Scientist: The target is the endoribonuclease MazF from Staphylococcaceae: MVNQYDVIKVNLNPVKGNEKGKYRPCVVVSDTDFNNKVNIVWVLPVTSREKRYPTDVIIETMDNNIHGVVDCSQMRALDLGSHSYKLEDKLQQSCKTKVIERIKAILSI

The starting nanobody is: EVQLVESGGGVVQPGGSLRLSCVASRIDYDDSAIAWYRQTPGNQRDWLATITSEGGKRYADSVKGRFTVSRDNAKNTVYLQMNSLRPEDTALYYCRDQWNDYWGQGTLVTVSS

Predicted complex (target, then binder):
Amino acid sequence: MVNQYDVIKVNLNPVKGNEKGKYRPCVVVSDTDFNNKVNIVWVLPVTSREKRYPTDVIIETMDNNIHGVVDCSQMRALDLGSHSYKLEDKLQQSCKTKVIERIKAILSI
Amino acid sequence: EVQLVESGGGVVQPGGSLRLSCVASRIDYDDSAIAWYRQTPGNQRDWLATITSEGGKRYADSVKGRFTVSRDNAKNTVYLQMNSLRPEDTALYYCRDQWNDYWGQGTLVTVSS
């Protein structure tokens, strides 16, 4: 029941090393029809630090509820049937474009 | 889980100044940003300012140049300095860590003669 480019809060623990964990905002990047069919989503965590790396995107949401940076380098696959999550906001159109460009660059497509 | 308490609200005259405080139980440097919001009756909360754990600051256009956000990590406190206050700044003011689903009671600011 989540759409591509929704911003949800969800617990990302457990994690290791430099992986982003704990309850935090995440951007849904997997396709809406895929999300509904298989109940697994791909997400990118939001962090509160300043933009630091070329893969970071300053987040811009429709209701301005979420601030910080989308860490496009830390995609996670989540089974939302096993996670409690809260829908908080949605990305603005310009932000969607920037996020997809970063994912394409990371994947060389 | 971080809990935040707002204080410092009160009644001031137009053109006056007020400093609000936001005290946290802890502030993580890498994962913490504190944002200030305000709300008038019947309206949605408006974002005003954000300060990151690294000290980066962002402001809404409506308050840029009049409000300043700052932080004192030794005290786990974020401040909102409000200058040149106007009657339209009258509102209930909240601080929030955006990872947290909790909204506190807020602190009331009234700007009137």

All structures and binding effects discussed here are computed predictions rather than measurements.

What does D101Q in the binder's CDR3 do, numbering sequentially along each chain?

Colleague: It comes out behind in the prediction. The edit removes a negative charge, but neither the starting design nor this variant has a reliable placement on the target, so contacts can't explain the result.

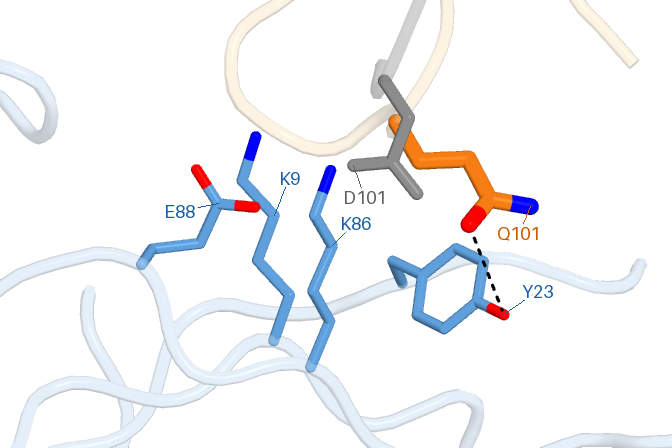
Binder edit D101Q near target K9, Y23, K86 and E88, with the old side chain gray, the new one orange and target residues blue. Each close-up shows one of several predicted models, with close polar atoms joined by dashes; the text follows the consensus of the predictions, so the two can differ.

Scientist: And D31G, in CDR1?

Colleague: That is predicted to impair binding. Glycine gives up the charge and allows a looser backbone, but the pose remains too uncertain to say whether either matters.

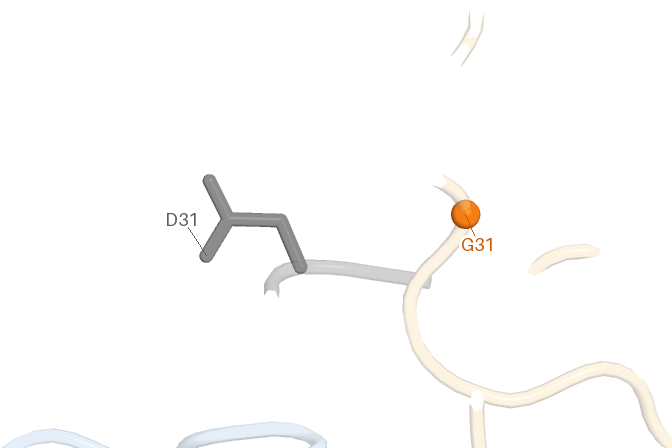
Binder edit D31G, with the old binder laid onto the new pose and no target residue close enough to draw.

Scientist: What about Q98F in CDR3?

Colleague: The variant comes out behind in the prediction. An aromatic ring replaces an amide that can hydrogen bond, again without a trustworthy pose to interpret.

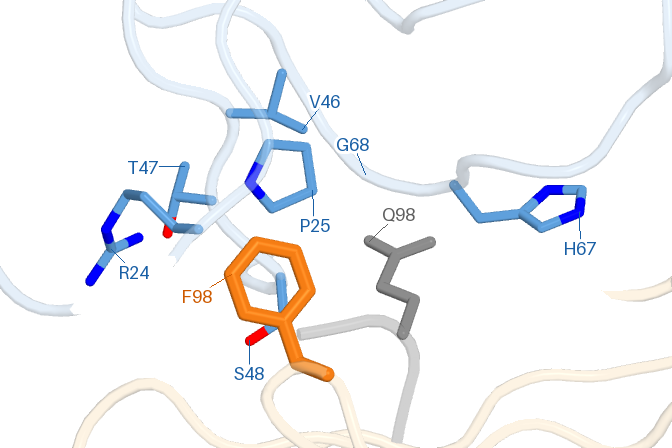
Binder edit Q98F near target R24, T47, S48 and H67.

Scientist: How does D101E fare?

Colleague: It too is predicted to impair binding. It keeps the charge on a longer side chain, and the docking is still unresolved. The starting design remains the parent sequence.

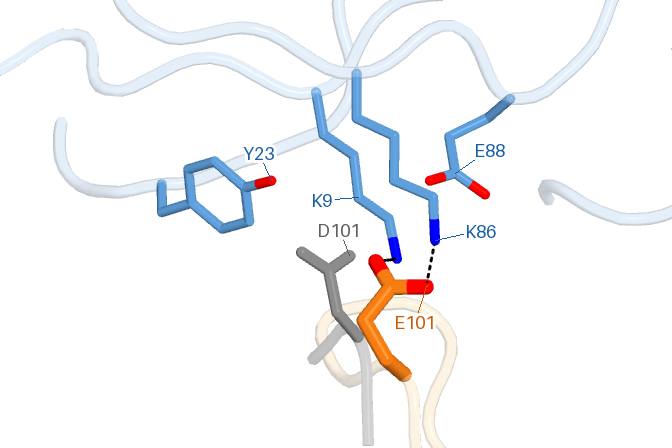
Binder edit D101E near target K9, Y23, K86 and E88.

Scientist: What happens with E54D in CDR2 together with W99S in CDR3?

Colleague: The pair is predicted to improve binding and becomes the parent sequence. A credible pose now appears. Binder D54 lies against target R49 and E50, hydrogen bonds to the E50 backbone and forms a salt bridge with target R52, though E50's like charge is close. Binder S99 only grazes target Y23. The shorter acid may fit better, or removing tryptophan may clear an obstruction; the effects can't be separated.

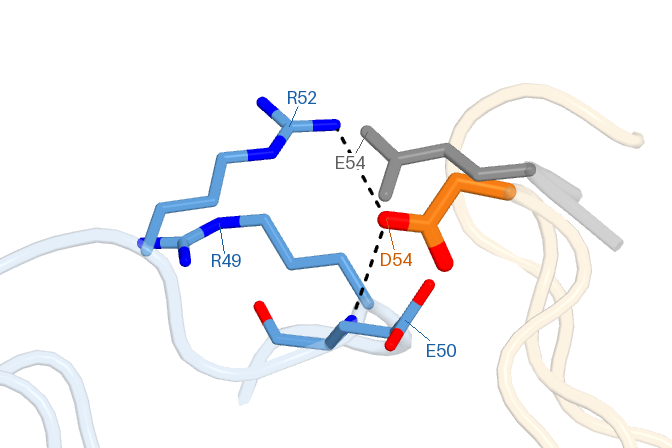
Binder edit E54D with target R49, E50 and R52.

Scientist: What does S53T in CDR2 do?

Colleague: The prediction is about level, so the parent sequence stays. Binder S53 hydrogen bonds to the backbone of target S48, partly through its own backbone. Threonine hardly reaches S48, but binder Q98 gains a hydrogen bond to that residue, which may compensate.

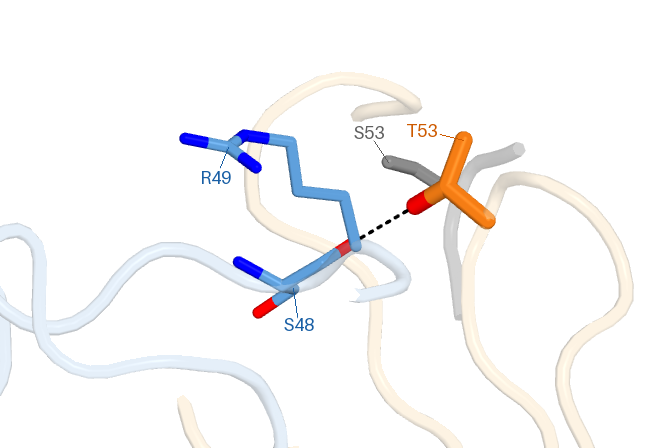
Binder edit S53T with target S48 and R49.

Scientist: And T52H, next door?

Colleague: It comes out far behind in the prediction. Binder T52 rests against target S48 and R49, and with histidine the pose becomes unreliable. A rigid, polar ring may fit poorly against this loop.

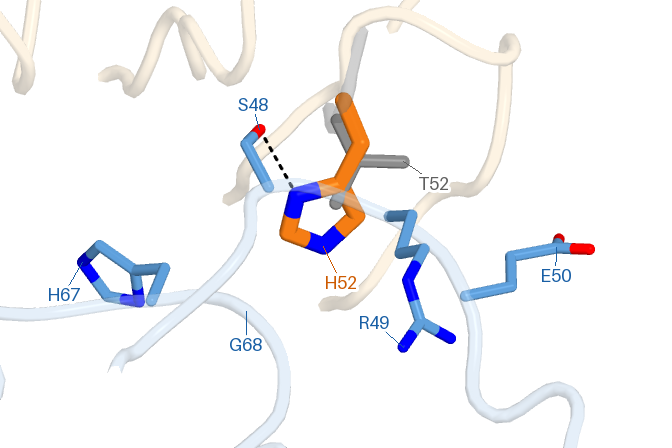
Binder edit T52H near target S48, R49, E50, H67 and G68.

Scientist: What about S53Q with D101N?

Colleague: Together they are predicted to impair binding severely, and no dependable pose survives. In the parent sequence, S53 bonds to target S48, while D101 forms salt bridges with target K9 and K86. Glutamine could crowd the first site and neutral asparagine can't pair charges at the second, so either could be responsible.

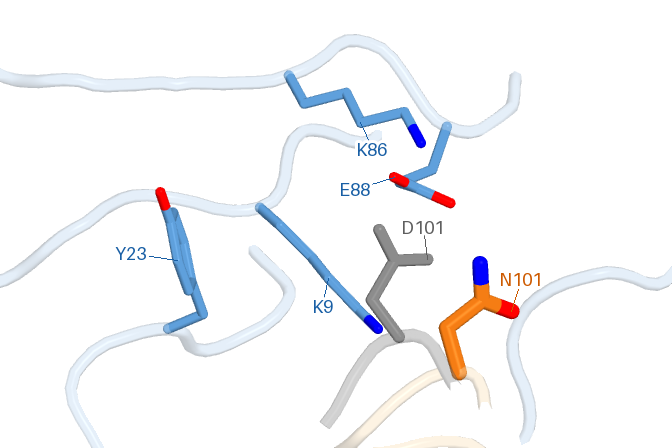
Binder edit D101N near target K9, Y23, K86 and E88.

Scientist: How does S53A do?

Colleague: This variant comes out ahead in the prediction and is the new parent sequence. Binder A53 keeps the backbone pairing with target S48, packs against it and makes another hydrogen bond to it through its own backbone. Binder S32 gains a backbone bond to S48 too. The hydroxyl seems dispensable, and a small methyl group may let the backbone settle closer.

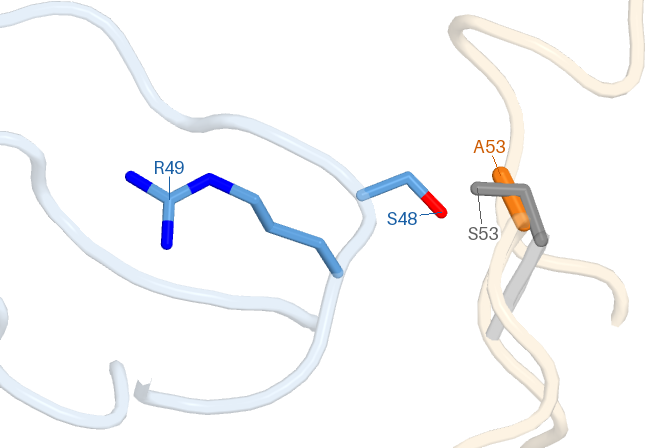
Binder edit S53A with target S48 and R49.

Scientist: And R96S in CDR3?

Colleague: The edit is predicted to impair binding. Binder R96, though near the positive target K9, forms a salt bridge with target E88 and a hydrogen bond to the target N65 backbone. Serine makes no lasting contact. Elsewhere, binder A35 and Q98 gain contacts with target H67, while backbone bonds to target S48 and K9 disappear. Arginine's reach and charge probably help hold the arrangement together.

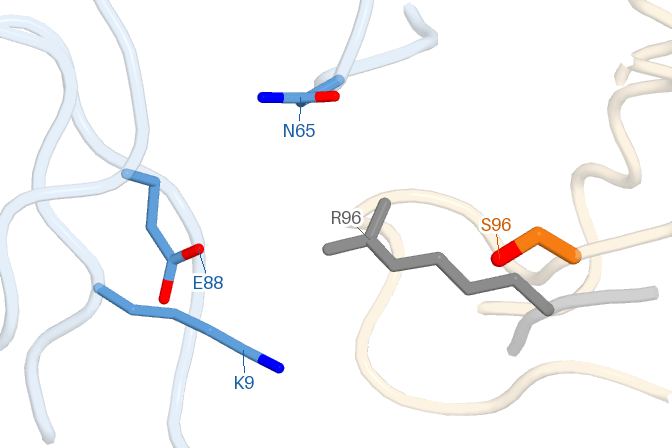
Binder edit R96S with target K9, N65 and E88.

Scientist: What does D54Y do?

Colleague: It falls far behind in the prediction, with no convincing pose. Tyrosine can't supply binder D54's salt bridge to target R52, and its ring may be too large for the space beside target R49 and E50.

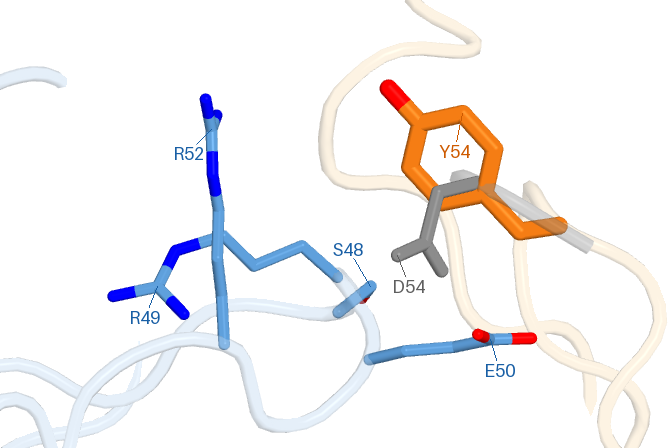
Binder edit D54Y near target S48, R49, E50 and R52.

Scientist: What about R58Y in CDR2?

Colleague: Predicted binding improves, and the edit joins the parent sequence. Binder R58 gives up packing on target I58 and a salt bridge with target E60, and the tyrosine lies against target H67, a plausible partner for an aromatic ring. Binder Y37 switches its hydrogen bonding from target N64 and H67 to N65, while binder N100 and D101 gain hydrogen bonds to target K9 and Y23, respectively. The benefit may come from this wider adjustment.

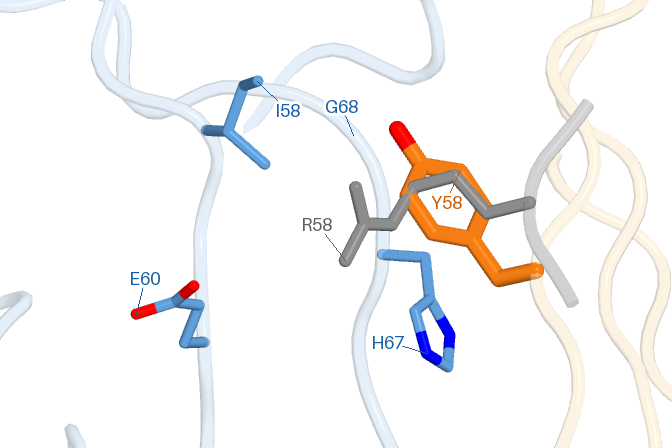
Binder edit R58Y with target I58, E60, H67 and G68.

Scientist: And T52L?

Colleague: It comes out ahead in the prediction and is carried forward. Binder T52 by now only brushes the target, whereas leucine packs against target S48, R49, E50, H67 and G68, spanning two loops. Binder Q98 gains a hydrogen bond to S48, although binder S32, A33 and A53 each lose a backbone bond to it. Leucine's nonpolar, adaptable shape seems to fill this space in a way histidine's ring may not.

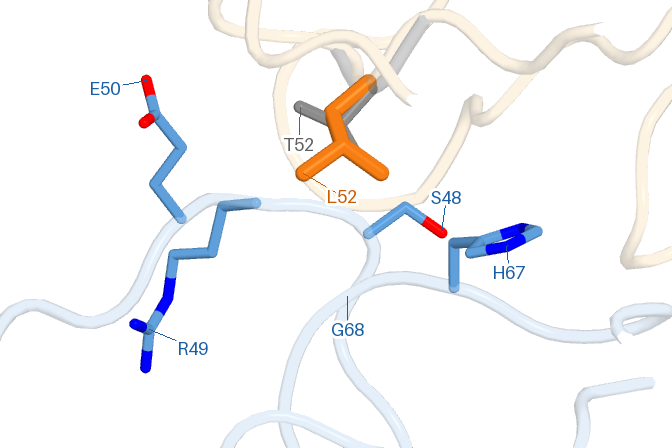
Binder edit T52L with target S48, R49, E50, H67 and G68.

Scientist: How does L52I with D101K fare?

Colleague: The combination is predicted to impair binding. Binder I52 no longer packs on target S48 or G68. Binder K101 still rests on target Y23 but loses the hydrogen bond to it and the salt bridges to target K9 and K86, whose charge it now shares. Binder R96 also loses its salt bridge with target E88, though CDR1 gains contacts. Charge reversal is a plausible cause, but the altered packing could contribute.

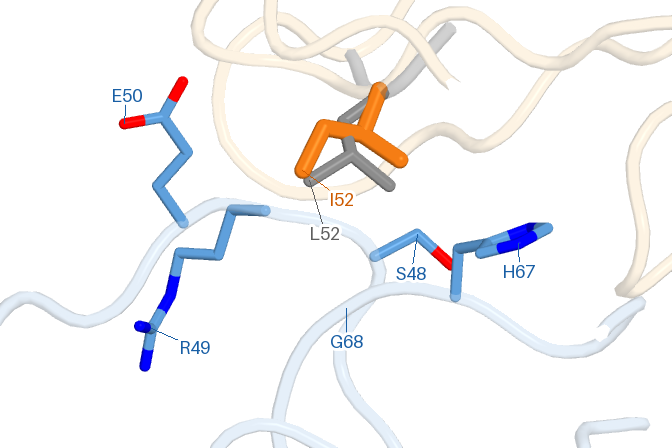
Binder edit L52I with target S48, R49, E50, H67 and G68.

Scientist: What about D30N in CDR1 with N100S in CDR3?

Colleague: They come out ahead in the prediction, and both enter the parent sequence. Binder position 30 has no steady contact before or after, and position 100 keeps its backbone hydrogen bond to target K9. The contacts don't explain the gain, and neither edit can be credited alone.

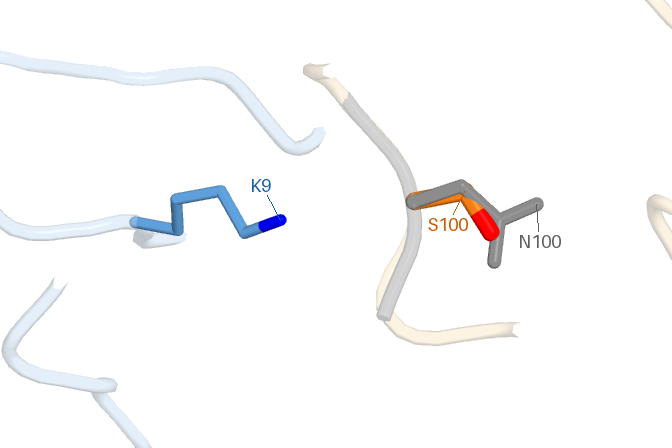
Binder edit N100S with target K9.

Scientist: And D31Y with L52V?

Colleague: That variant is predicted to impair binding greatly. Binder D31 forms salt bridges with target K22 and R24, whereas tyrosine only skims target S48. The shorter V52 loses packing on target E50 and G68. Hydrogen bonds from binder Q98, S100 and D101 go as well. Lost charge pairing and poorer filling could both contribute.

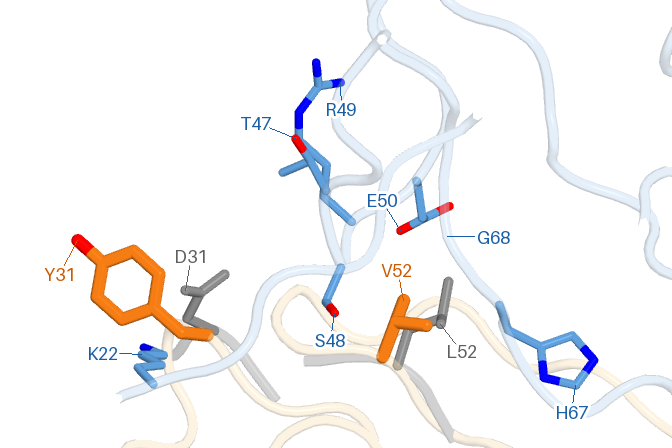
Binder edits L52V and D31Y with target K22, S48, R49, E50, H67 and G68.

Scientist: What does S99H do?

Colleague: Predicted binding is essentially unchanged, so the parent sequence stands. Binder S99 sits lightly beside target K9, Y23, R24 and P25. Histidine packs against R24, but that contact brings no evident benefit.

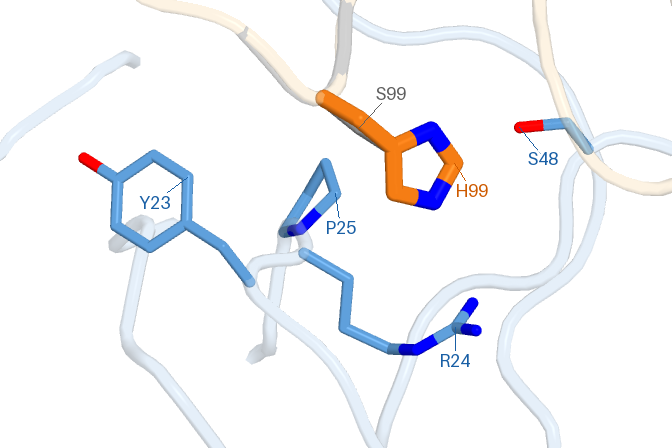
Binder edit S99H with target Y23, R24, P25 and S48.

Scientist: And Y58R together with S99H?

Colleague: The pair comes out about even in the prediction and isn't kept. Binder R58 preserves the packing on target H67 and adds a salt bridge to target E50, while binder D54 is no longer close to that like charge. Binder H99 packs on target R24 and hydrogen bonds to it. Since S99H alone changes little, tyrosine's earlier advantage over arginine probably depends on the surrounding residues.

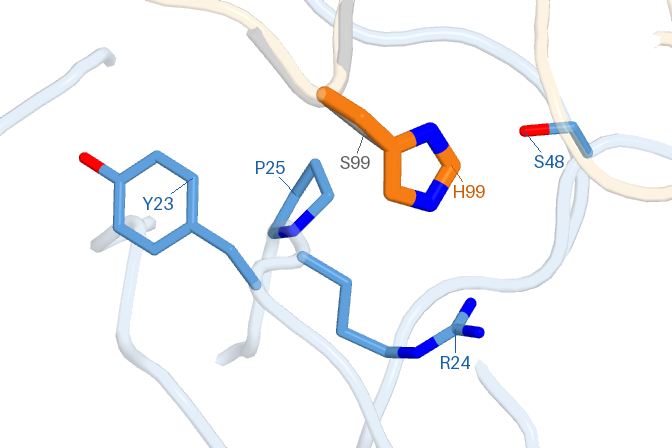
Binder edit S99H, in the variant with Y58R, with target Y23, R24, P25 and S48.

Scientist: Which design is best overall?

Colleague: The one carrying D30N, T52L, S53A, E54D, R58Y, W99S and N100S. It comes out far ahead of the start in the prediction, with a confidently modelled interface.

Its sequence is: EVQLVESGGGVVQPGGSLRLSCVASRIDYNDSAIAWYRQTPGNQRDWLATILADGGKYYADSVKGRFTVSRDNAKNTVYLQMNSLRPEDTALYYCRDQSSDYWGQGTLVTVSS

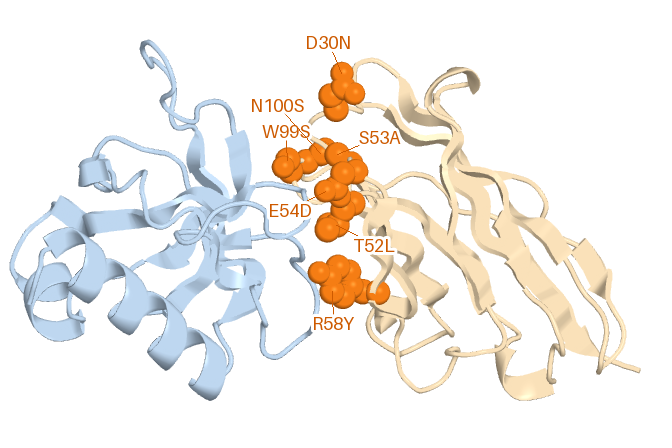
The final complex, with the target pale blue, the binder pale orange and side chains that differ from the start as orange spheres.

Scientist: So what does this target want from a binder?

Colleague: In CDR2, the predictions favor leucine at 52 to span the target's loops around S48 and H67, a small alanine at 53 for backbone pairing with S48, and aspartate at 54 against R49 and E50. Target H67 is also covered by binder W47, T50 and Y58, though arginine can serve at 58. Binder Y37 hydrogen bonds to target N65, and Q98 links target K9, S48, I66 and H67.

They also favor complementary charges: binder D28 and D31 toward target K22, D31 also toward R24, D101 toward K9 and K86, and R96 toward E88. Position 99 accepts serine or histidine.

They disfavor histidine at 52, tyrosine at 54 and serine at 96. Glutamine at 53, isoleucine or valine at 52, tyrosine at 31 and loss of the negative charge at 101 also look risky, although the evidence there comes from paired edits or uncertain poses.